# Mutating a minibinder against bacterial DSBA oxidoreductase

Target, bacterial DSBA oxidoreductase: MKRRTVVVGALAVGAGTFAGGSWYVTRQREAEQAEAARAALQAQPEALIRPYSPILGPADAPVTLVEFFDPSCEACRAFHPVLNELRREYPVQLRVVLRYTPFHEGSDEAVRILEVARRQNLFEPVLDILFDQQPAWALHGQPRMDLAWKMAGEAGLDLSRAESERLHPEITGVLNQDMADVQAMQIEGTPTFFVNGERLAKLSIENLRASVSNAISELG

Starting binder: QEEEYKKEFKKFFQPFEKQMKKRAKRQGGKGSKEAQKKVQKQAEKFFNRQFEYYLQDKKRQQQ

Predicted complex (target, then binder):
């Protein structure tokens, strides 16, 4: 039985009671998500990081930031330059492991673009242009995947090779396994971040920077 | 012929289906019939799109 009537349904004098109640419900959801993430990771430790996952930065970096992301997600786009800044700030200590989470229509094809880009050694340039130009191609309900492919080509992707490479069954396997891991880890939204296996409970640029900075400071 | 490929692909797709069933069970099955139908519909859309790529690859491979 949920106790929302204690927090939400209380009609109290003043905005402070409503704000306090909303804060309390939000904090409880964050704690429930963090505990669910810990339980899911204990049940299936391999679901967080796969050997095939794209890695940005040194593969042997002591701090690992895992991002479950959707190429069509506006918040993922907003965090992308922050991740690039963190990698520049910690070029030997930090790696970013990316987990595909295609929740939007067209996002599974955007993942195929990125996996083709990996085969052509163009993952980062293609990821960068897809996020930079996301408003043009990632139209909710009507994605322009023709534009997404064209933009990948502008970043250097060989589109003639892509005609067969995008069908490769290994990409289908990546998509199936990453989506299975998304369900196993109970990912409900993107981006979702884990720093050294611990889920970032409150999603904000400030909290992400602090979590990464704290993990780096713990190395020494 | 396509039905045979579909049966084959369903086995390949099992890791995703297994986790979808586990997630539905953990949600207590009490969300609503609407929430359960929405999850099922989204899973079917994802399956169908991945099966289309599987079929295209089969046709391209040429025996």

All structures were predicted, and the binding outcomes were computed from them rather than measured.

## 1. Q19Y/R23K

For the binder carrying Q19Y/R23K, predicted association was disfavored relative to the starting design, which was retained. On the binder's first helix, Q19 had hydrogen-bonded to target Q44 and rested against A180, Q183 and A184. Binder R23 had formed a salt bridge with target E188 and hydrogen bonds to Q183 and the I187 backbone. Lysine keeps the charge but offers fewer hydrogen bonds. The variant could not be placed reliably, however, and neither mutation could be singled out.

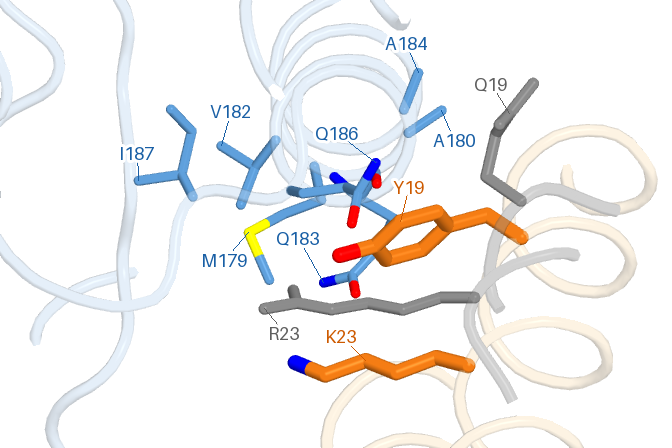
Q19Y/R23K laid onto the earlier pose, with old side chains gray, new ones orange and target residues, including A180, Q183 and I187, blue. Only one of the repeated predictions is pictured each time, with dashes for its possible hydrogen bonds; the text goes by what most predictions agree on, which may be fewer bonds.

## 2. Q19Y/R26K

The Q19Y/R26K variant was predicted to bind more weakly than the starting design and was dropped. Binder R26, farther along the first helix, had leaned on target Q186. Again no dependable pose emerged, and suspicion fell on the shared mutation, Q19Y.

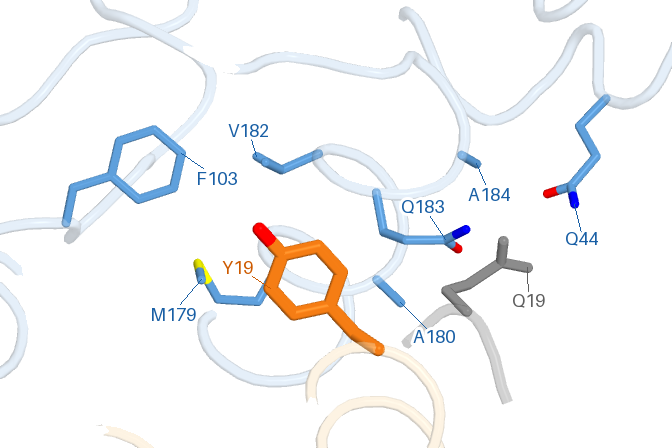
Q19Y near target Q44, A180, Q183 and A184.

## 3. F9T/R49Y

Swapping in F9T/R49Y gave a far weaker predicted binder, so the starting design stayed. Binder F9 had covered target T172, while R49, on the binder's second helix, had formed a salt bridge with target D108. Losing either the nonpolar ring or the positive charge could have been costly, but the new pose was too uncertain to interpret.

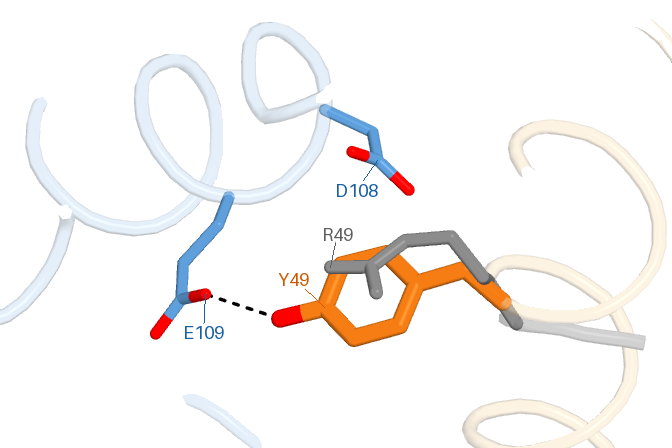
R49Y beside target D108 and E109.

## 4. F46H

With F46H, modelled association was on par with the starting design, and the mutation was not kept. On the second helix, F46 had packed against target L175 and M179, whereas histidine hydrogen-bonded to target N176. The polar contact apparently made up for the lost hydrophobic packing.

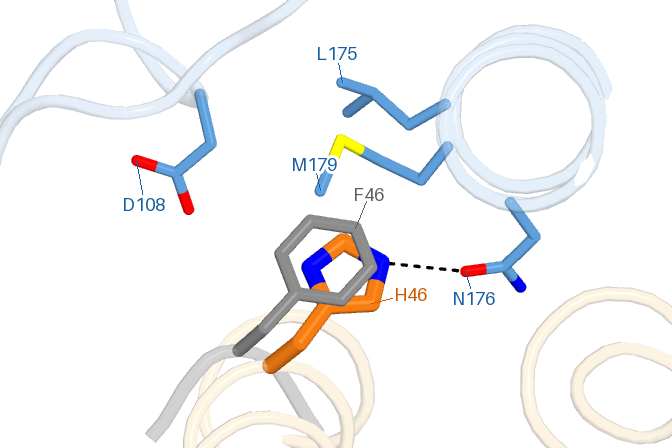
F46H among target L175, N176 and M179.

## 5. F16V

The F16V variant showed stronger predicted binding than the starting design and became the best design so far. On the first helix, phenylalanine had touched target M179, A180 and Q183; valine lay against N176 and M179. The smaller side chain may have let the helix settle more comfortably while preserving hydrophobic contact.

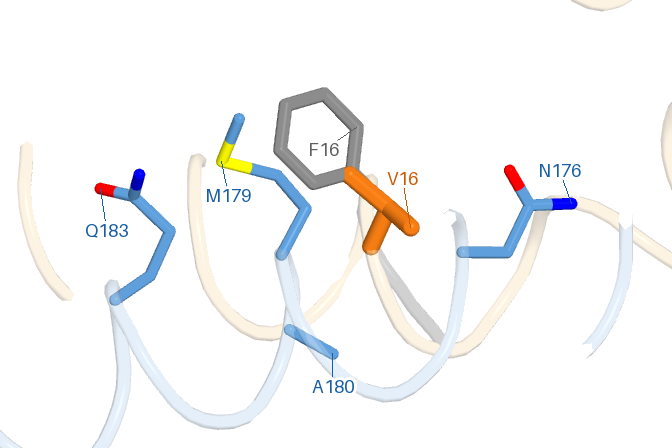
F16V facing target N176, M179, A180 and Q183.

## 6. Q19Y

Adding Q19Y alone to the F16V design left a far weaker binder in the prediction, and it was discarded. Glutamine had still hydrogen-bonded to target Q44 and lain against A180, Q183 and A184. Tyrosine yielded no trustworthy pose, perhaps because its long, rigid side chain fitted poorly with the helix in this position.

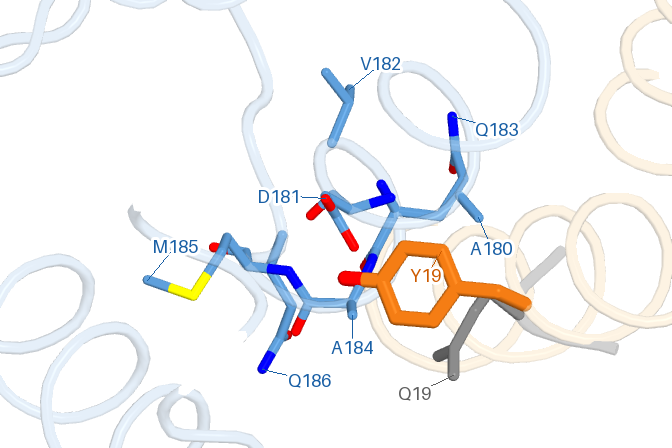
Q19Y laid onto the earlier pose, near target A180, Q183 and A184.

## 7. V16L/M20K

For the binder carrying V16L/M20K, computed association was less favorable than for the best design so far, so neither mutation was kept. Leucine contacted target M179 and A180, giving up valine's contact with N176. Binder M20, a turn along the helix, had touched target Q183, but lysine found no steady partner. Either change could have been responsible. The salt bridge from binder R23 to target E188, absent in the F16V design, returned without rescuing the variant.

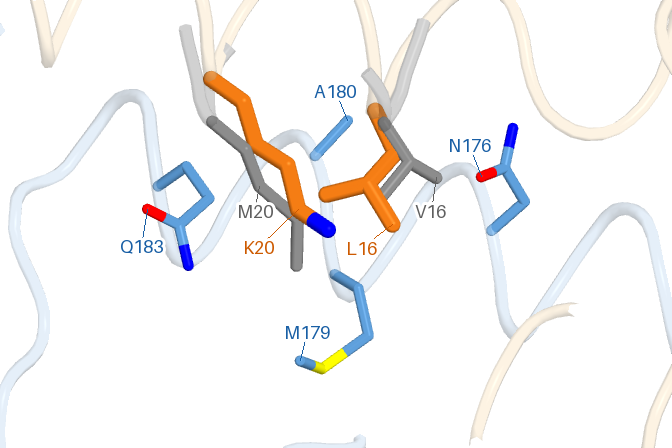
V16L/M20K opposite target N176, M179, A180 and Q183.

## 8. A43G

The A43G variant was predicted to bind more strongly than the best design so far, and A43G joined F16V. Neither alanine nor glycine at this second-helix position made steady contact with the target, so local contacts did not explain the gain. Binder R23 regained its salt bridge with target E188, possibly through a small adjustment of the helices.

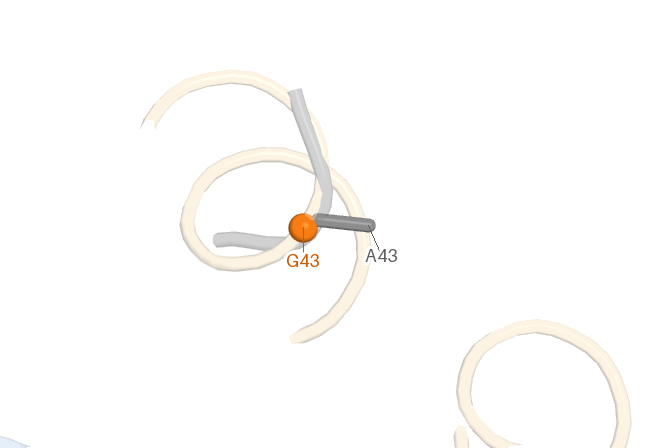
A43G, with no target residue close enough to be drawn.

## 9. Q19Y

With Q19Y swapped into the F16V/A43G design, predicted binding ended up far weaker, with no reliable pose, and the mutation was rejected again. Here binder Q19 had packed against target A180, Q183 and A184 without bonding to Q44. Loss of that hydrogen bond was therefore unlikely to be the whole explanation for tyrosine's effect.

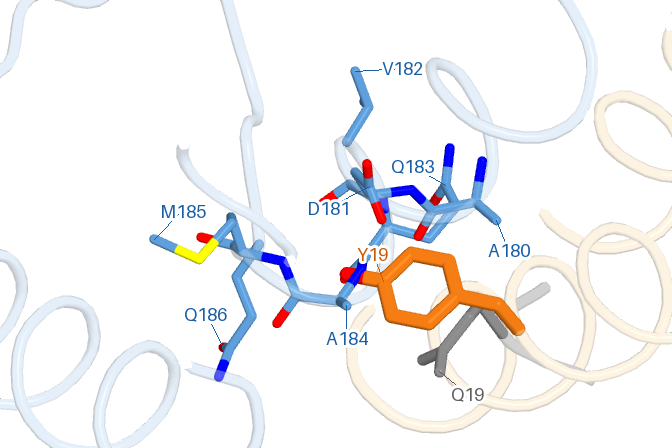
Q19Y superimposed on the earlier pose, beside target A180, Q183 and A184.

## 10. Q14S/K45R

With Q14S/K45R, modelled association was disfavored relative to the best design so far, and the pair was dropped. Neither position, one on each binder helix, touched the target steadily before or after. Elsewhere, binder R23 lost its contact with target Q186 and its salt bridge with E188, suggesting an indirect effect.

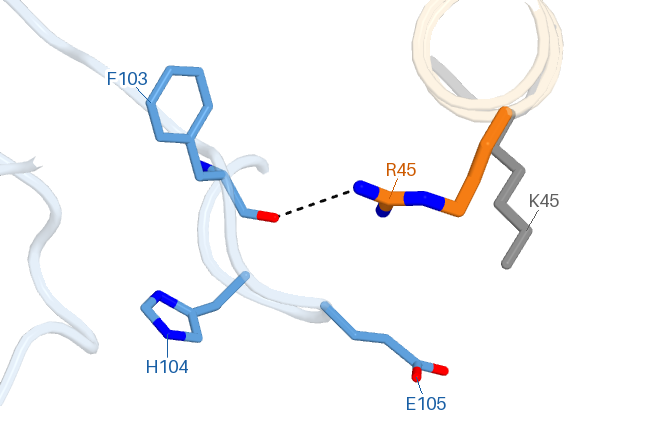
K45R near target F103, H104 and E105.

## 11. M20W/Q42I

The M20W/Q42I variant showed stronger computed binding than the best design so far, and both mutations were carried forward. Where methionine had touched target Q183, tryptophan packed against F103 and M179, a hydrophobic pair well suited to a broad aromatic ring. On the second helix, isoleucine lay against target E105, whereas glutamine had lacked a steady partner.

The pose also shifted. Binder F9 gained contact with target T172, and binder F12 left target G173 to pack against N176 and form a backbone hydrogen bond with it. Binder V16 and Q19 lost contact with target N176 and A180, respectively. The gain could have come from either mutation or both.

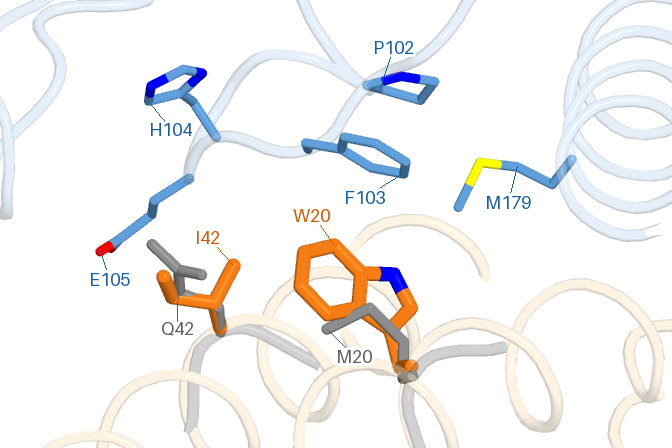
M20W/Q42I with the old binder laid onto the new pose, near target F103, E105 and M179.

## 12. Y53Q

Swapping in Y53Q made predicted binding far weaker than for the best design so far, so tyrosine stayed. From the second helix, Y53 had hydrogen-bonded to target E109 and R166 and packed against both, as well as R112 and L167. Glutamine can form hydrogen bonds but probably could not replace the ring's reach and flat surface. The variant's placement was uncertain.

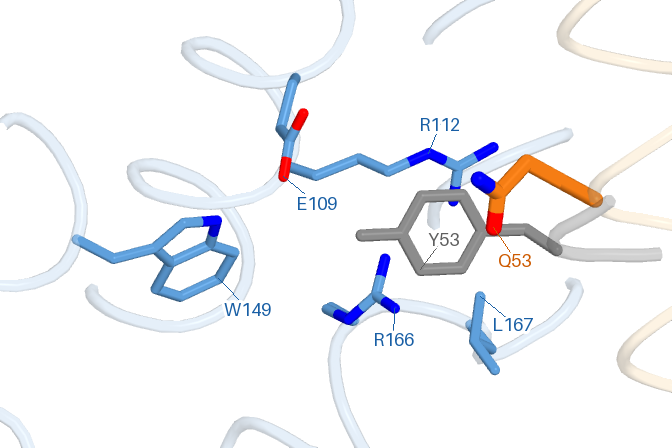
Y53Q among target E109, R112, R166 and L167.

## 13. P15N/Q19F

For the binder carrying P15N/Q19F, predicted association was favored over the best design so far, and both mutations were adopted. Asparagine kept proline's contacts with target N176 and A180 and added a backbone hydrogen bond to N176. Removing proline may also have relaxed the first helix. Nearby, binder V16 gained a backbone hydrogen bond to target N176 and binder F13 reached target L175, although binder F12 and R26 lost some packing.

In the shifted pose, binder Q19 had faced target F103, M179 and Q183. Phenylalanine kept F103 and M179 and traded Q183 for V182. This hydrophobic setting might explain why a ring was accepted where tyrosine had fared badly, but the missing hydroxyl or the accompanying P15N could also have mattered.

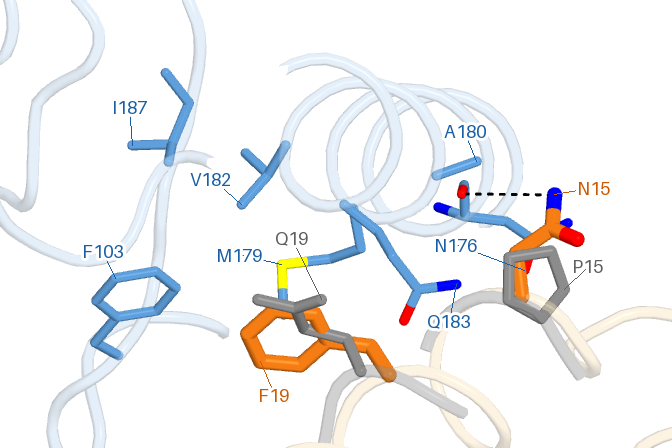
P15N/Q19F against target F103, N176, M179, A180 and V182.

## 14. D57W

The D57W variant was predicted to bind far more weakly than the best design so far and was set aside. Late in the second helix, aspartate had only grazed target L167 and P169, while tryptophan packed against both. Other contacts appeared too, including binder Y5 with target P169. However, binder F9 and F13 both lost target T172, and F13 also lost target L175. The bulky ring may have gained local contact by tilting the first helix away from more valuable packing.

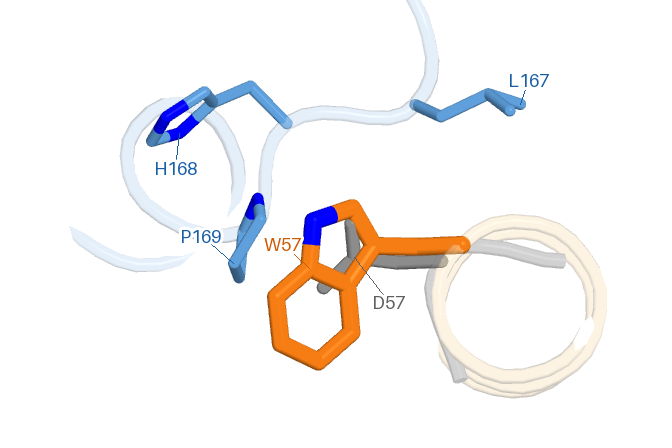
D57W beside target L167, H168 and P169.

## 15. F13Y/V16Q

With F13Y/V16Q swapped in, modelled binding ended up much like that of the best design so far, which was retained. Binder F13 had packed against target T172, L175 and N176, but tyrosine merely brushed N176. Glutamine kept valine's contact with target M179, added packing on L175 and N176, and hydrogen-bonded to N176. These gains may have offset the losses, which included hydrogen bonds from binder N15 and Q50.

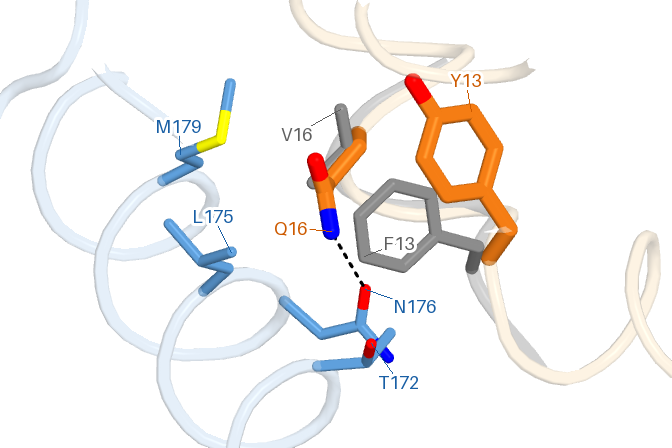
F13Y/V16Q facing target T172, L175, N176 and M179.

## What the target wants from a binder

The best design overall carried P15N/F16V/Q19F/M20W/Q42I/A43G. It had a confidently modelled interface and far stronger predicted binding than the start.

Final binder: QEEEYKKEFKKFFQNVEKFWKKRAKRQGGKGSKEAQKKVQKIGEKFFNRQFEYYLQDKKRQQQ

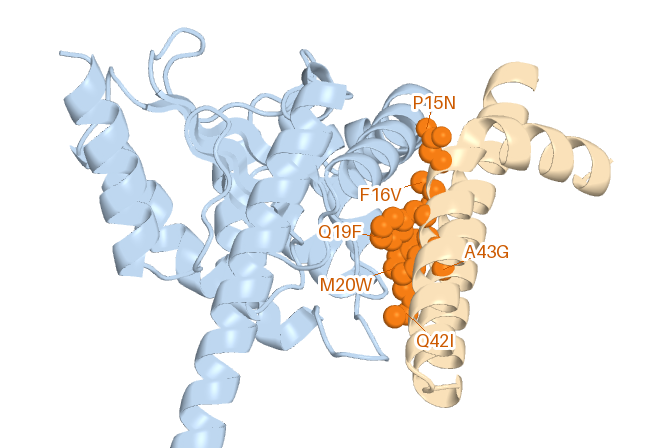
The final complex, with the target pale blue, the binder pale orange and side chains that differ from the start as orange spheres.

The predictions favored a largely hydrophobic first-helix face. Binder F9, F12 and F13 gathered around target T172, and aromatic F19 and W20 covered target F103 and M179. Between them, binder N15 and a compact V16 made backbone hydrogen bonds to target N176.

On the second helix, the favored design placed I42 and a positive K45 against target E105, and F46 against target P102 and D108. Binder R49 paired its charge with target D108, polar Q50 bonded to target D108 and R112, and Y53 supplied both a ring and hydrogen bonds at target E109 and R166. Glycine at binder position 43 helped without steady contact; only it and V16 were shown to help individually.

The predictions argued against tyrosine at binder position 19 in the earlier pose, glutamine at 53 and tryptophan at 57. They also disfavored F9T/R49Y, V16L/M20K and Q14S/K45R as pairs. Extra contacts alone did not ensure stronger predicted binding, so each gain is best weighed against what the rest of the interface loses.